The target was a NUDIX domain-containing protein from the Pseudomonas putida group.

Target sequence: MKQRATVICRRGRQLLFVRRGKSRWNLPGGRPMRSESLMQAAFRELEEETGMKPAEMLLIARFETLSVEHFVSVADFDKDYFAPMPLSEITACKWFSDDAKGLRLTTDSELILRTFRKDIRTI

Starting minibinder sequence: MRTRYFDIAINIDGEIREALFEYDLDRDELTVVAVFDDEGDELPVSLFPEERMDRLRRRVALLAAR

Here is the predicted structure of the unmutated complex.
């Protein structure tokens, strides 16, 4: 089963999403390389996609969909942190309300948010 | 004794250090079990910054309560 480091970036009650072209919005993340841990992949993918470097990440869940095993981590950012920069294959990055109102999400991102909404708001 | 294990990674001046934590639910105590460098080799646990422990303990307690 494919493994993915998936990162929930928080700024107050906002979460960060990324997209490629006209795709559905997704949580930042990607597959680990052979030479790195899932937490290393989380930091690397977030920086590669957005230029952002949090001070810490906390693994909160392992979440399996039909095809992907997500290792879900949380990273916090202050309101005055610099804006995310769409980098690599990413064409847009945006902060949205944590209910994702009005966003078309990937299936897995939608499932993760609904499953862990309480944890995302309290941890 | 009730214990839970948690993973955290911190970024110190561009270097990622991973740590495994043990949380004692009965005593509300968080302990660093192992620290790793960016190549996965084990480092002394004393290298984990102690000033982050209170904040992490509070966050981990919330995780353990769910």
């Amino acid at each position: 089963m494919k493994q993915r480091a998936t990162v929930i970036c928080r700024r107050g009650r906002q979460l960060l999403f990324v997209r490629r072209g006209k795709s559905r919005w997704n949580l930042p993340g990607g597959r680990p390389m052979r030479s790195e841990s899932l937490m290393q992949a989380a930091f690397r993918e977030l920086e590669e996609e957005t230029g952002m470097k949090p001070a810490e990440m906390l693994l909160i869940a392992r979440f399996e969909t039909l095809s992907v095993e997500h290792f879900v981590s949380v990273a916090d950012f202050d309101k005055d942190y610099f804006a995310p920069m769409p980098l690599s294959e990413i064409t847009a990055c945006k902060w949205f309300s944590d209910d994702a109102k009005g966003l078309r999400l990937t299936t897995d991102s939608e499932l993760i948010l609904r499953t862990f909404r309480k944890d995302i708001r309290t941890i | 004794m009730r214990t839970r294990y948690f993973d955290i990674a911190i970024n110190i001046d561009g270097e990622i250090r991973e740590a495994l934590f043990e949380y004692d639910l009965d005593r509300d105590e968080l302990t660093v079990v192992a620290v790793f460098d960016d190549e996965g080799d084990e480092l002394p646990v004393s290298l984990f910054p102690e000033e982050r422990m209170d904040r992490l303990r509070r966050r981990v307690a919330l995780l353990a309560a769910r």

Every structure and outcome described here came from computational prediction, and none was measured at the bench.

## Mutant 1: Asp38→Pro

Asp38→Pro, in a binder loop, improved predicted binding. Aspartate and proline both hydrogen-bonded to target Gln40 through the backbone, so the contacts did not explain the gain. Proline may have stiffened the loop in a useful shape. This mutant became the parent.

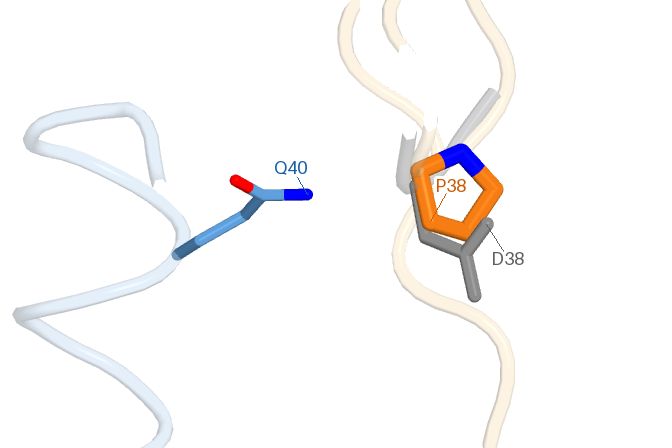
Asp38→Pro beside target Gln40, with the old side chain in gray, the new one in orange and the target in blue. Throughout, dashed lines are the polar contacts of just the one model drawn; only those that persist from model to model count as bonds in the text.

## Mutant 2: Arg66→Phe

Arg66→Phe, at the binder's C-terminus, came out behind in the prediction. The arginine had lain against target Asp119, formed a salt bridge with it and hydrogen-bonded to the backbone of target Ile60. Phenylalanine could not be placed with confidence, perhaps because its ring offered these polar groups no partner. The parent kept its arginine.

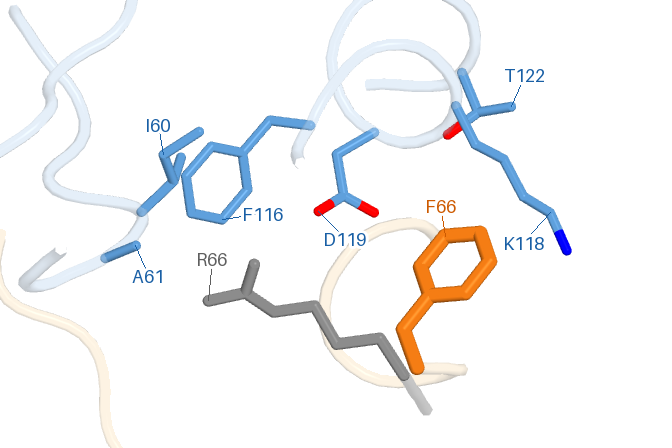
Arg66→Phe with target Ile60, Phe116, Asp119 and Thr122.

## Mutant 3: Leu63→His

The helix edit Leu63→His was inferior by the score and was dropped. Leucine had nestled against target Leu58, Ile60 and Ile123, whereas histidine only grazed the first two. Binder Arg59 and Arg66 also lost their hydrogen bonds to the target backbone, although binder Ile16 picked up target Gln40. A polar ring probably suited this aliphatic patch poorly.

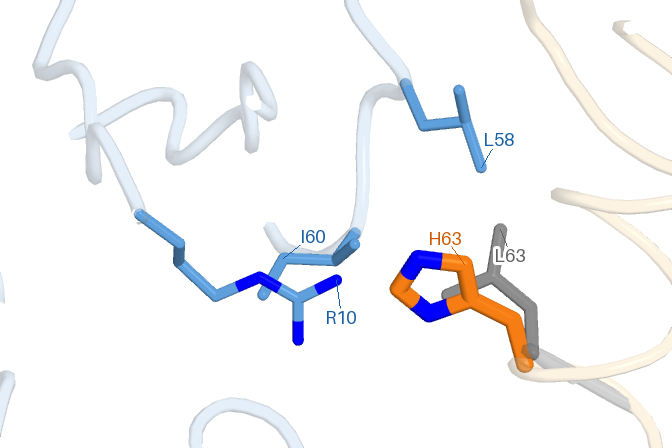
Leu63→His near target Arg10, Leu58 and Ile60, with the old binder laid onto the new pose.

## Mutant 4: Ala9→Gly

With Ala9→Gly, in the binder's first strand, predicted binding was essentially unchanged. Removing the methyl group ended the packing against target Met39 and Phe43, but the main-chain hydrogen bond to target Met57 survived. That bond may have mattered more than the side chain. The parent stayed as it was.

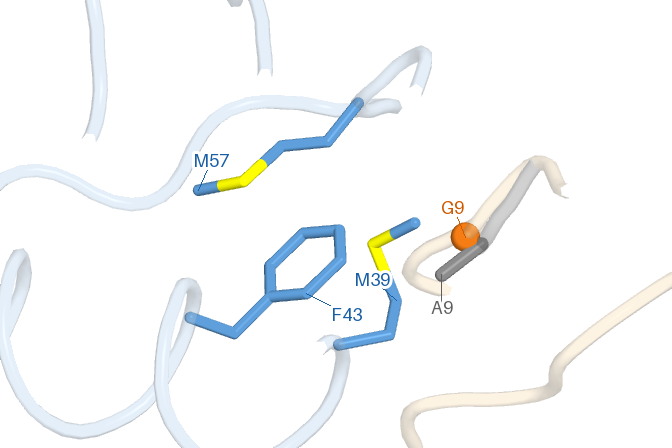
Ala9→Gly with target Met39, Phe43 and Met57.

## Mutant 5: Leu56→Phe

Leu56→Phe, in the binder helix, came out far ahead in the prediction. The leucine had hardly reached target Glu56, but the phenylalanine rested against it, and binder Ile10 now did too. Binder Arg59 gave up its salt bridge to that glutamate. The larger ring probably filled spare room along the glutamate's nonpolar stem. This became the new parent.

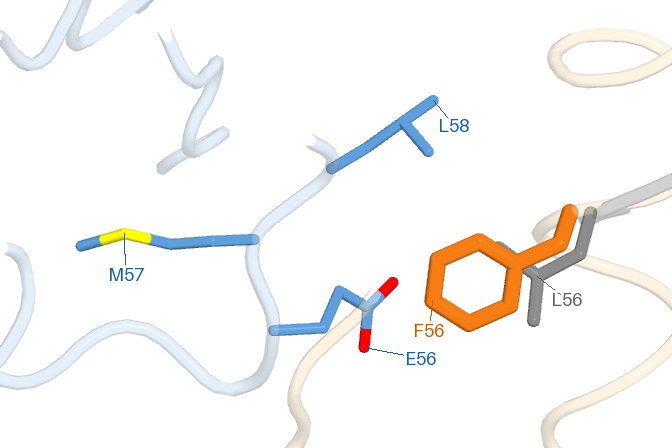
Leu56→Phe with target Glu56, Met57 and Leu58.

## Mutant 6: Ala9→Gly

Tried on the parent carrying Phe56, Ala9→Gly scored about level and was not adopted. Again the strand kept its main-chain bond to target Met57 and lost its side-chain contact with target Met39 and Phe43. This time binder Arg59 also let go of the backbone of target Ile123, at no evident cost.

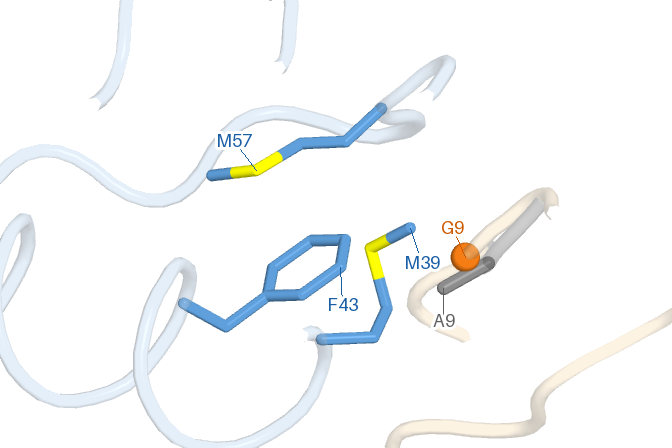
Ala9→Gly with target Met39, Phe43 and Met57.

## Mutant 7: Ile8→Val

Ile8→Val, in the first strand, greatly improved predicted binding. Isoleucine had pressed on target Leu58, while valine only brushed target Met39, Met57 and Leu58.

The surroundings rearranged. Binder Phe6 gained contact with target Leu58, binder Arg58 replaced Arg59 in bonding to the backbone of target Ile123, and Arg59 recovered its salt bridge with target Glu56. Binder Glu18 lost its packing against target Met39. I would infer that removing bulk let the neighbors settle better. Valine was carried forward.

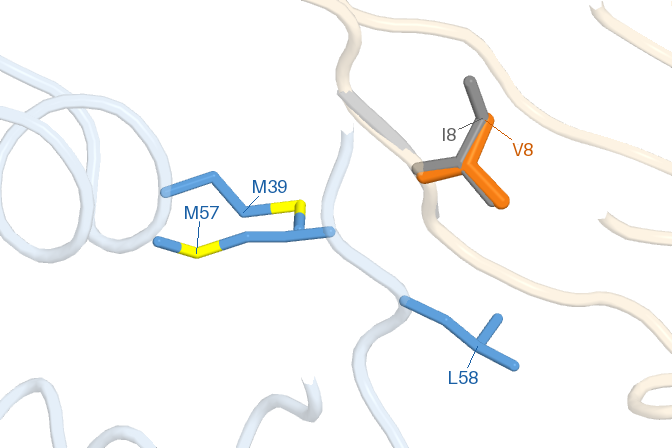
Ile8→Val with target Met39, Met57 and Leu58.

## Mutant 8: Phe6→Arg

Predicted binding was reduced by Phe6→Arg, on the same strand. The ring had covered target Leu58, and arginine found no lasting partner. In the binder helix, Arg55 stopped packing against target Glu56, and Arg58 lost its bonds to the backbone of target Thr122 and Ile123.

Binder Asn11 gained target Phe43 and binder Arg59 bonded to target Ile123, evidently without compensating. A charged chain was probably a poor cover for a leucine, and the parent retained Phe6.

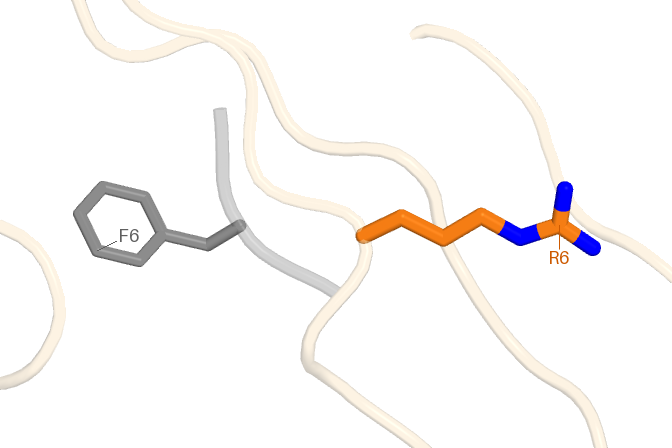
Phe6→Arg, with the old binder laid onto the new pose and no target residue close enough to draw.

## Mutant 9: Ala9→Gly/Arg59→Lys

The double edit Ala9→Gly/Arg59→Lys was superior by the score. Glycine kept only the main-chain bond to target Met57. In the helix, lysine preserved the arginine's salt bridge to target Asp76 and its packing against target Ile123, lost the bridge to target Glu56 and added contact with target Leu58. It still sat near the like charge of target Arg10. Binder Glu18 regained its packing against target Met39.

Glycine alone had been neutral in earlier parents, which hinted at the lysine, but neither edit was isolated on this parent. Both were carried forward.

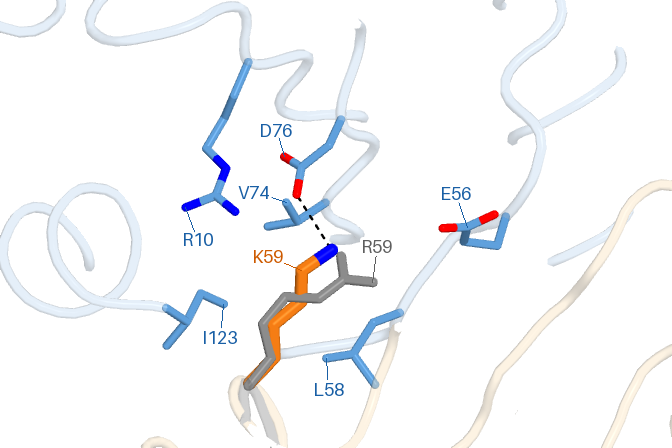
Arg59→Lys with target Arg10, Glu56, Leu58, Asp76 and Ile123.

## Mutant 10: Glu18→Val

Glu18→Val, in the binder's second strand, made little difference to predicted binding. Valine gave up the hydrogen bond to target Ser37, stayed against target Met39 and added target Gln40. The bond was apparently dispensable, or offset by the new packing. The parent kept glutamate.

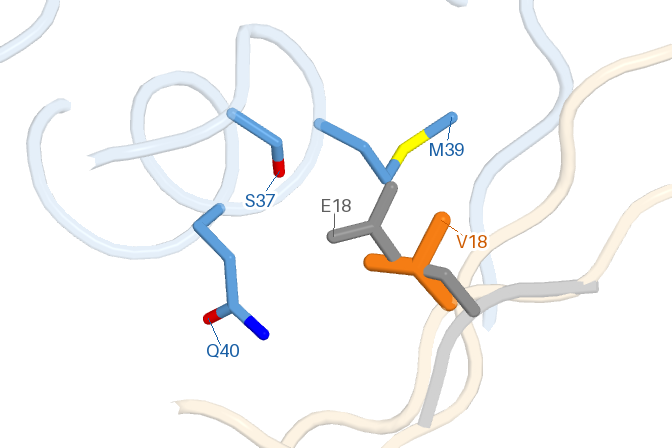
Glu18→Val with target Ser37, Met39 and Gln40.

## Mutant 11: Arg66→Gln

Arg66→Gln came out even with the parent in the prediction and was not taken up. A single hydrogen bond to target Asp119 replaced the arginine's salt bridge, packing and bond to the backbone of target Ile60. Taken with the phenylalanine result, this suggested that the position needed a hydrogen-bond donor more than a charge.

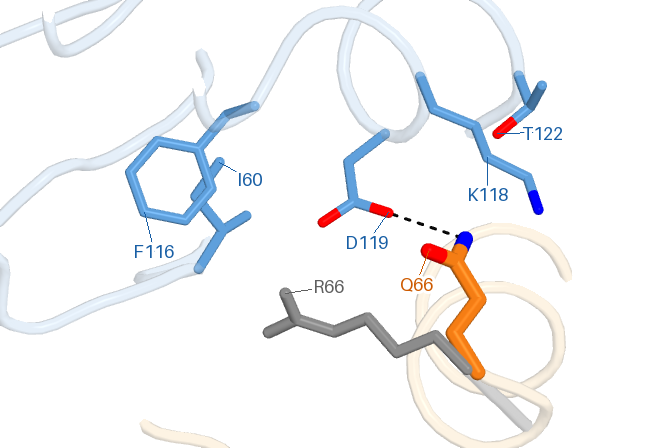
Arg66→Gln with target Ile60, Phe116, Asp119 and Thr122.

## Mutant 12: Val8→Gly

Predicted binding held roughly steady with Val8→Gly. Like valine, glycine only skimmed target Met39, Met57 and Leu58, though binder Phe6 lost its contact with Leu58. The earlier gain at this position therefore seemed to come from shedding isoleucine's bulk more than from any grip by valine. The parent was unchanged.

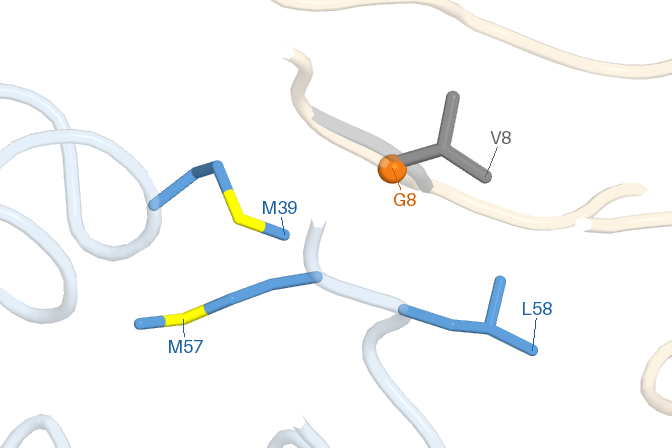
Val8→Gly with target Met39, Met57 and Leu58.

## Mutant 13: Ile16→Ala

Ile16→Ala, in the second strand, fell behind the parent in the prediction and was discarded. Alanine still touched target Phe43 and added a backbone hydrogen bond to target Gln40. However, binder Pro38 lost its own bond to Gln40, and binder Phe6 and Val60 both came away from target Leu58. Isoleucine's bulk against Phe43 may have helped seat the whole binder.

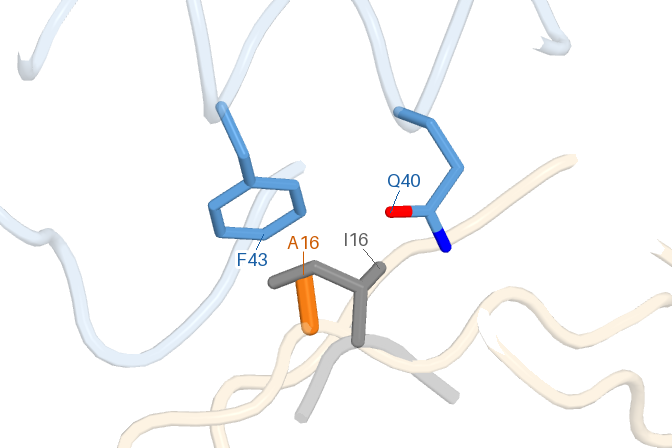
Ile16→Ala with target Gln40 and Phe43.

## Mutant 14: Glu18→Asp

Shortening the acid with Glu18→Asp left predicted binding about where it was. Aspartate reproduced both the hydrogen bond to target Ser37 and the packing against target Met39. Together with the valine result, this pointed to a tolerant position. Glutamate remained in the parent.

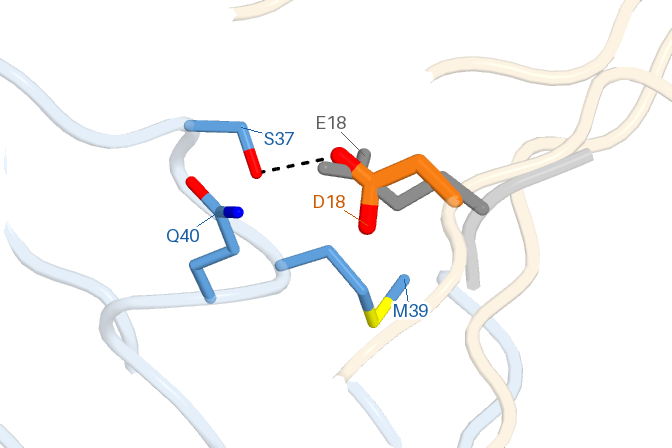
Glu18→Asp with target Ser37, Met39 and Gln40.

## Mutant 15: Thr3→Ile/Glu22→Arg

Thr3→Ile/Glu22→Arg, one edit in each of the first two strands, was on a par with the parent by the score. Neither position engaged the target consistently before or after, which probably explained why even a charge reversal passed unnoticed. Neither edit was kept.

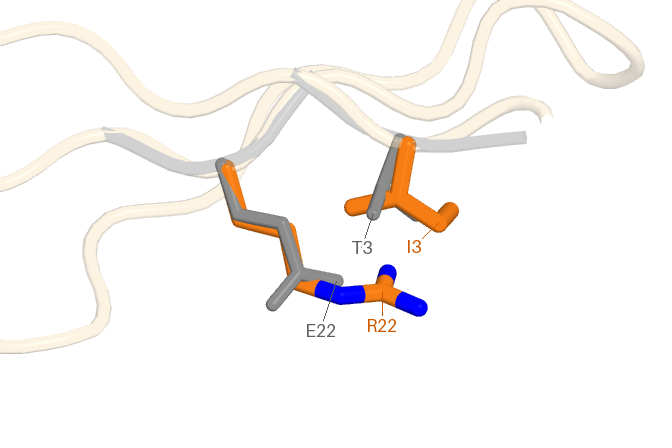
Thr3→Ile/Glu22→Arg, with no target residue close enough to draw.

## Mutant 16: Leu62→Ile

For Leu62→Ile, in the helix, predicted binding was much the same. Isoleucine maintained leucine's packing against target Ile123 and also reached target Thr122. Either aliphatic shape seemed to serve, and the parent kept leucine.

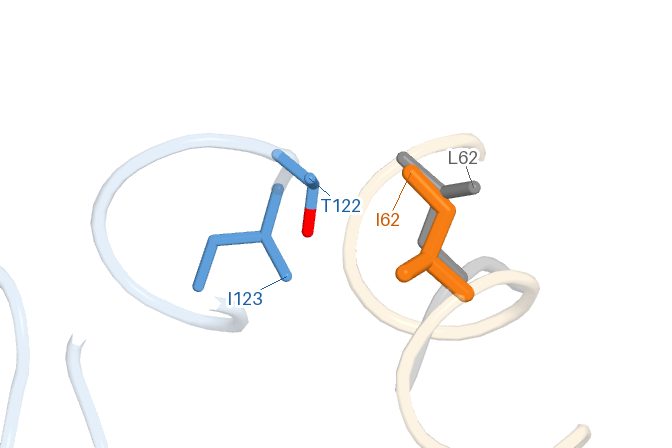
Leu62→Ile with target Thr122 and Ile123.

## Mutant 17: Gly9→Tyr

Gly9→Tyr sharply reduced predicted binding. Tyrosine kept the main-chain bond to target Met57 and lay against target Met39 and Phe43, as alanine once had. But binder Glu18 lost both target Ser37 and Met39, and binder Phe6 lost target Leu58. A space that accepted glycine or alanine was probably too tight for an aromatic ring, which pushed the neighbors away. The edit was rejected.

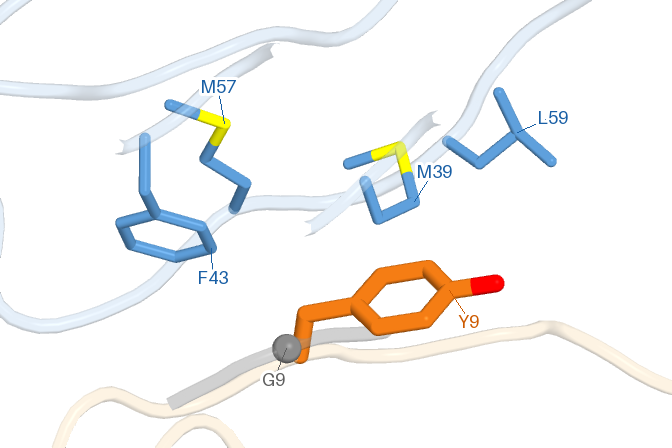
Gly9→Tyr with target Met39, Phe43, Met57 and Leu59.

## What the target wanted

The best design was mutant 9, carrying Ile8→Val/Ala9→Gly/Asp38→Pro/Leu56→Phe/Arg59→Lys. It came out far ahead of the starting design in the prediction, and its interface was modelled with confidence.

Final sequence: MRTRYFDVGINIDGEIREALFEYDLDRDELTVVAVFDPEGDELPVSLFPEERMDRFRRKVALLAAR

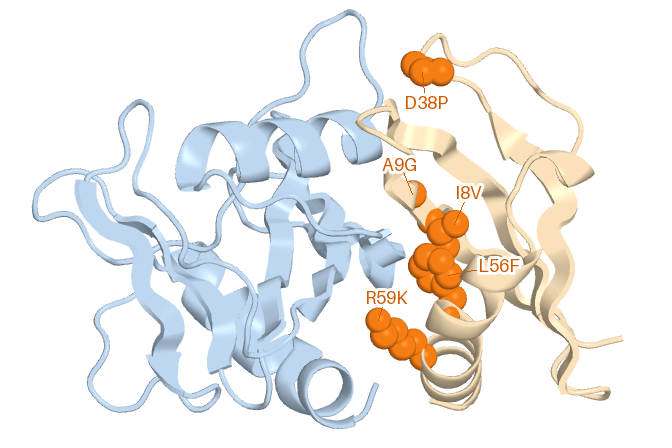
The whole final complex, with the target in pale blue, the binder in pale orange and side chains that differ from the start as orange spheres.

The predictions favored a binder strand laid closely along the target, with main-chain hydrogen bonds from binder Asp7, Gly9 and Asn11 to target Leu59, Met57 and Ala55, respectively. Small side chains suited this stretch: valine or glycine at position 8, and glycine or alanine at 9.

Around that strand, they favored substantial hydrophobic side chains. Binder Phe6 covered target Leu58, Ile16 met target Phe43, Phe56 lay on target Glu56 and Leu58, and Leu63 sat against target Leu58, Ile60 and Ile123. Leucine or isoleucine served at binder position 62, and proline was preferred to aspartate in the loop at 38.

Polar contacts completed the modelled interface. Binder Arg52 and Arg55 paired with target Glu56, Lys59 paired with target Asp76, and Arg58 bonded to the backbone at the target's C-terminus. Binder position 66 accepted arginine or glutamine facing target Asp119, and position 18 tolerated either acid or valine.

The predictions argued against extra bulk at binder positions 8 and 9, charged or polar replacements at 6 and 63, trimming Ile16 to alanine, and a nonpolar ring at 66.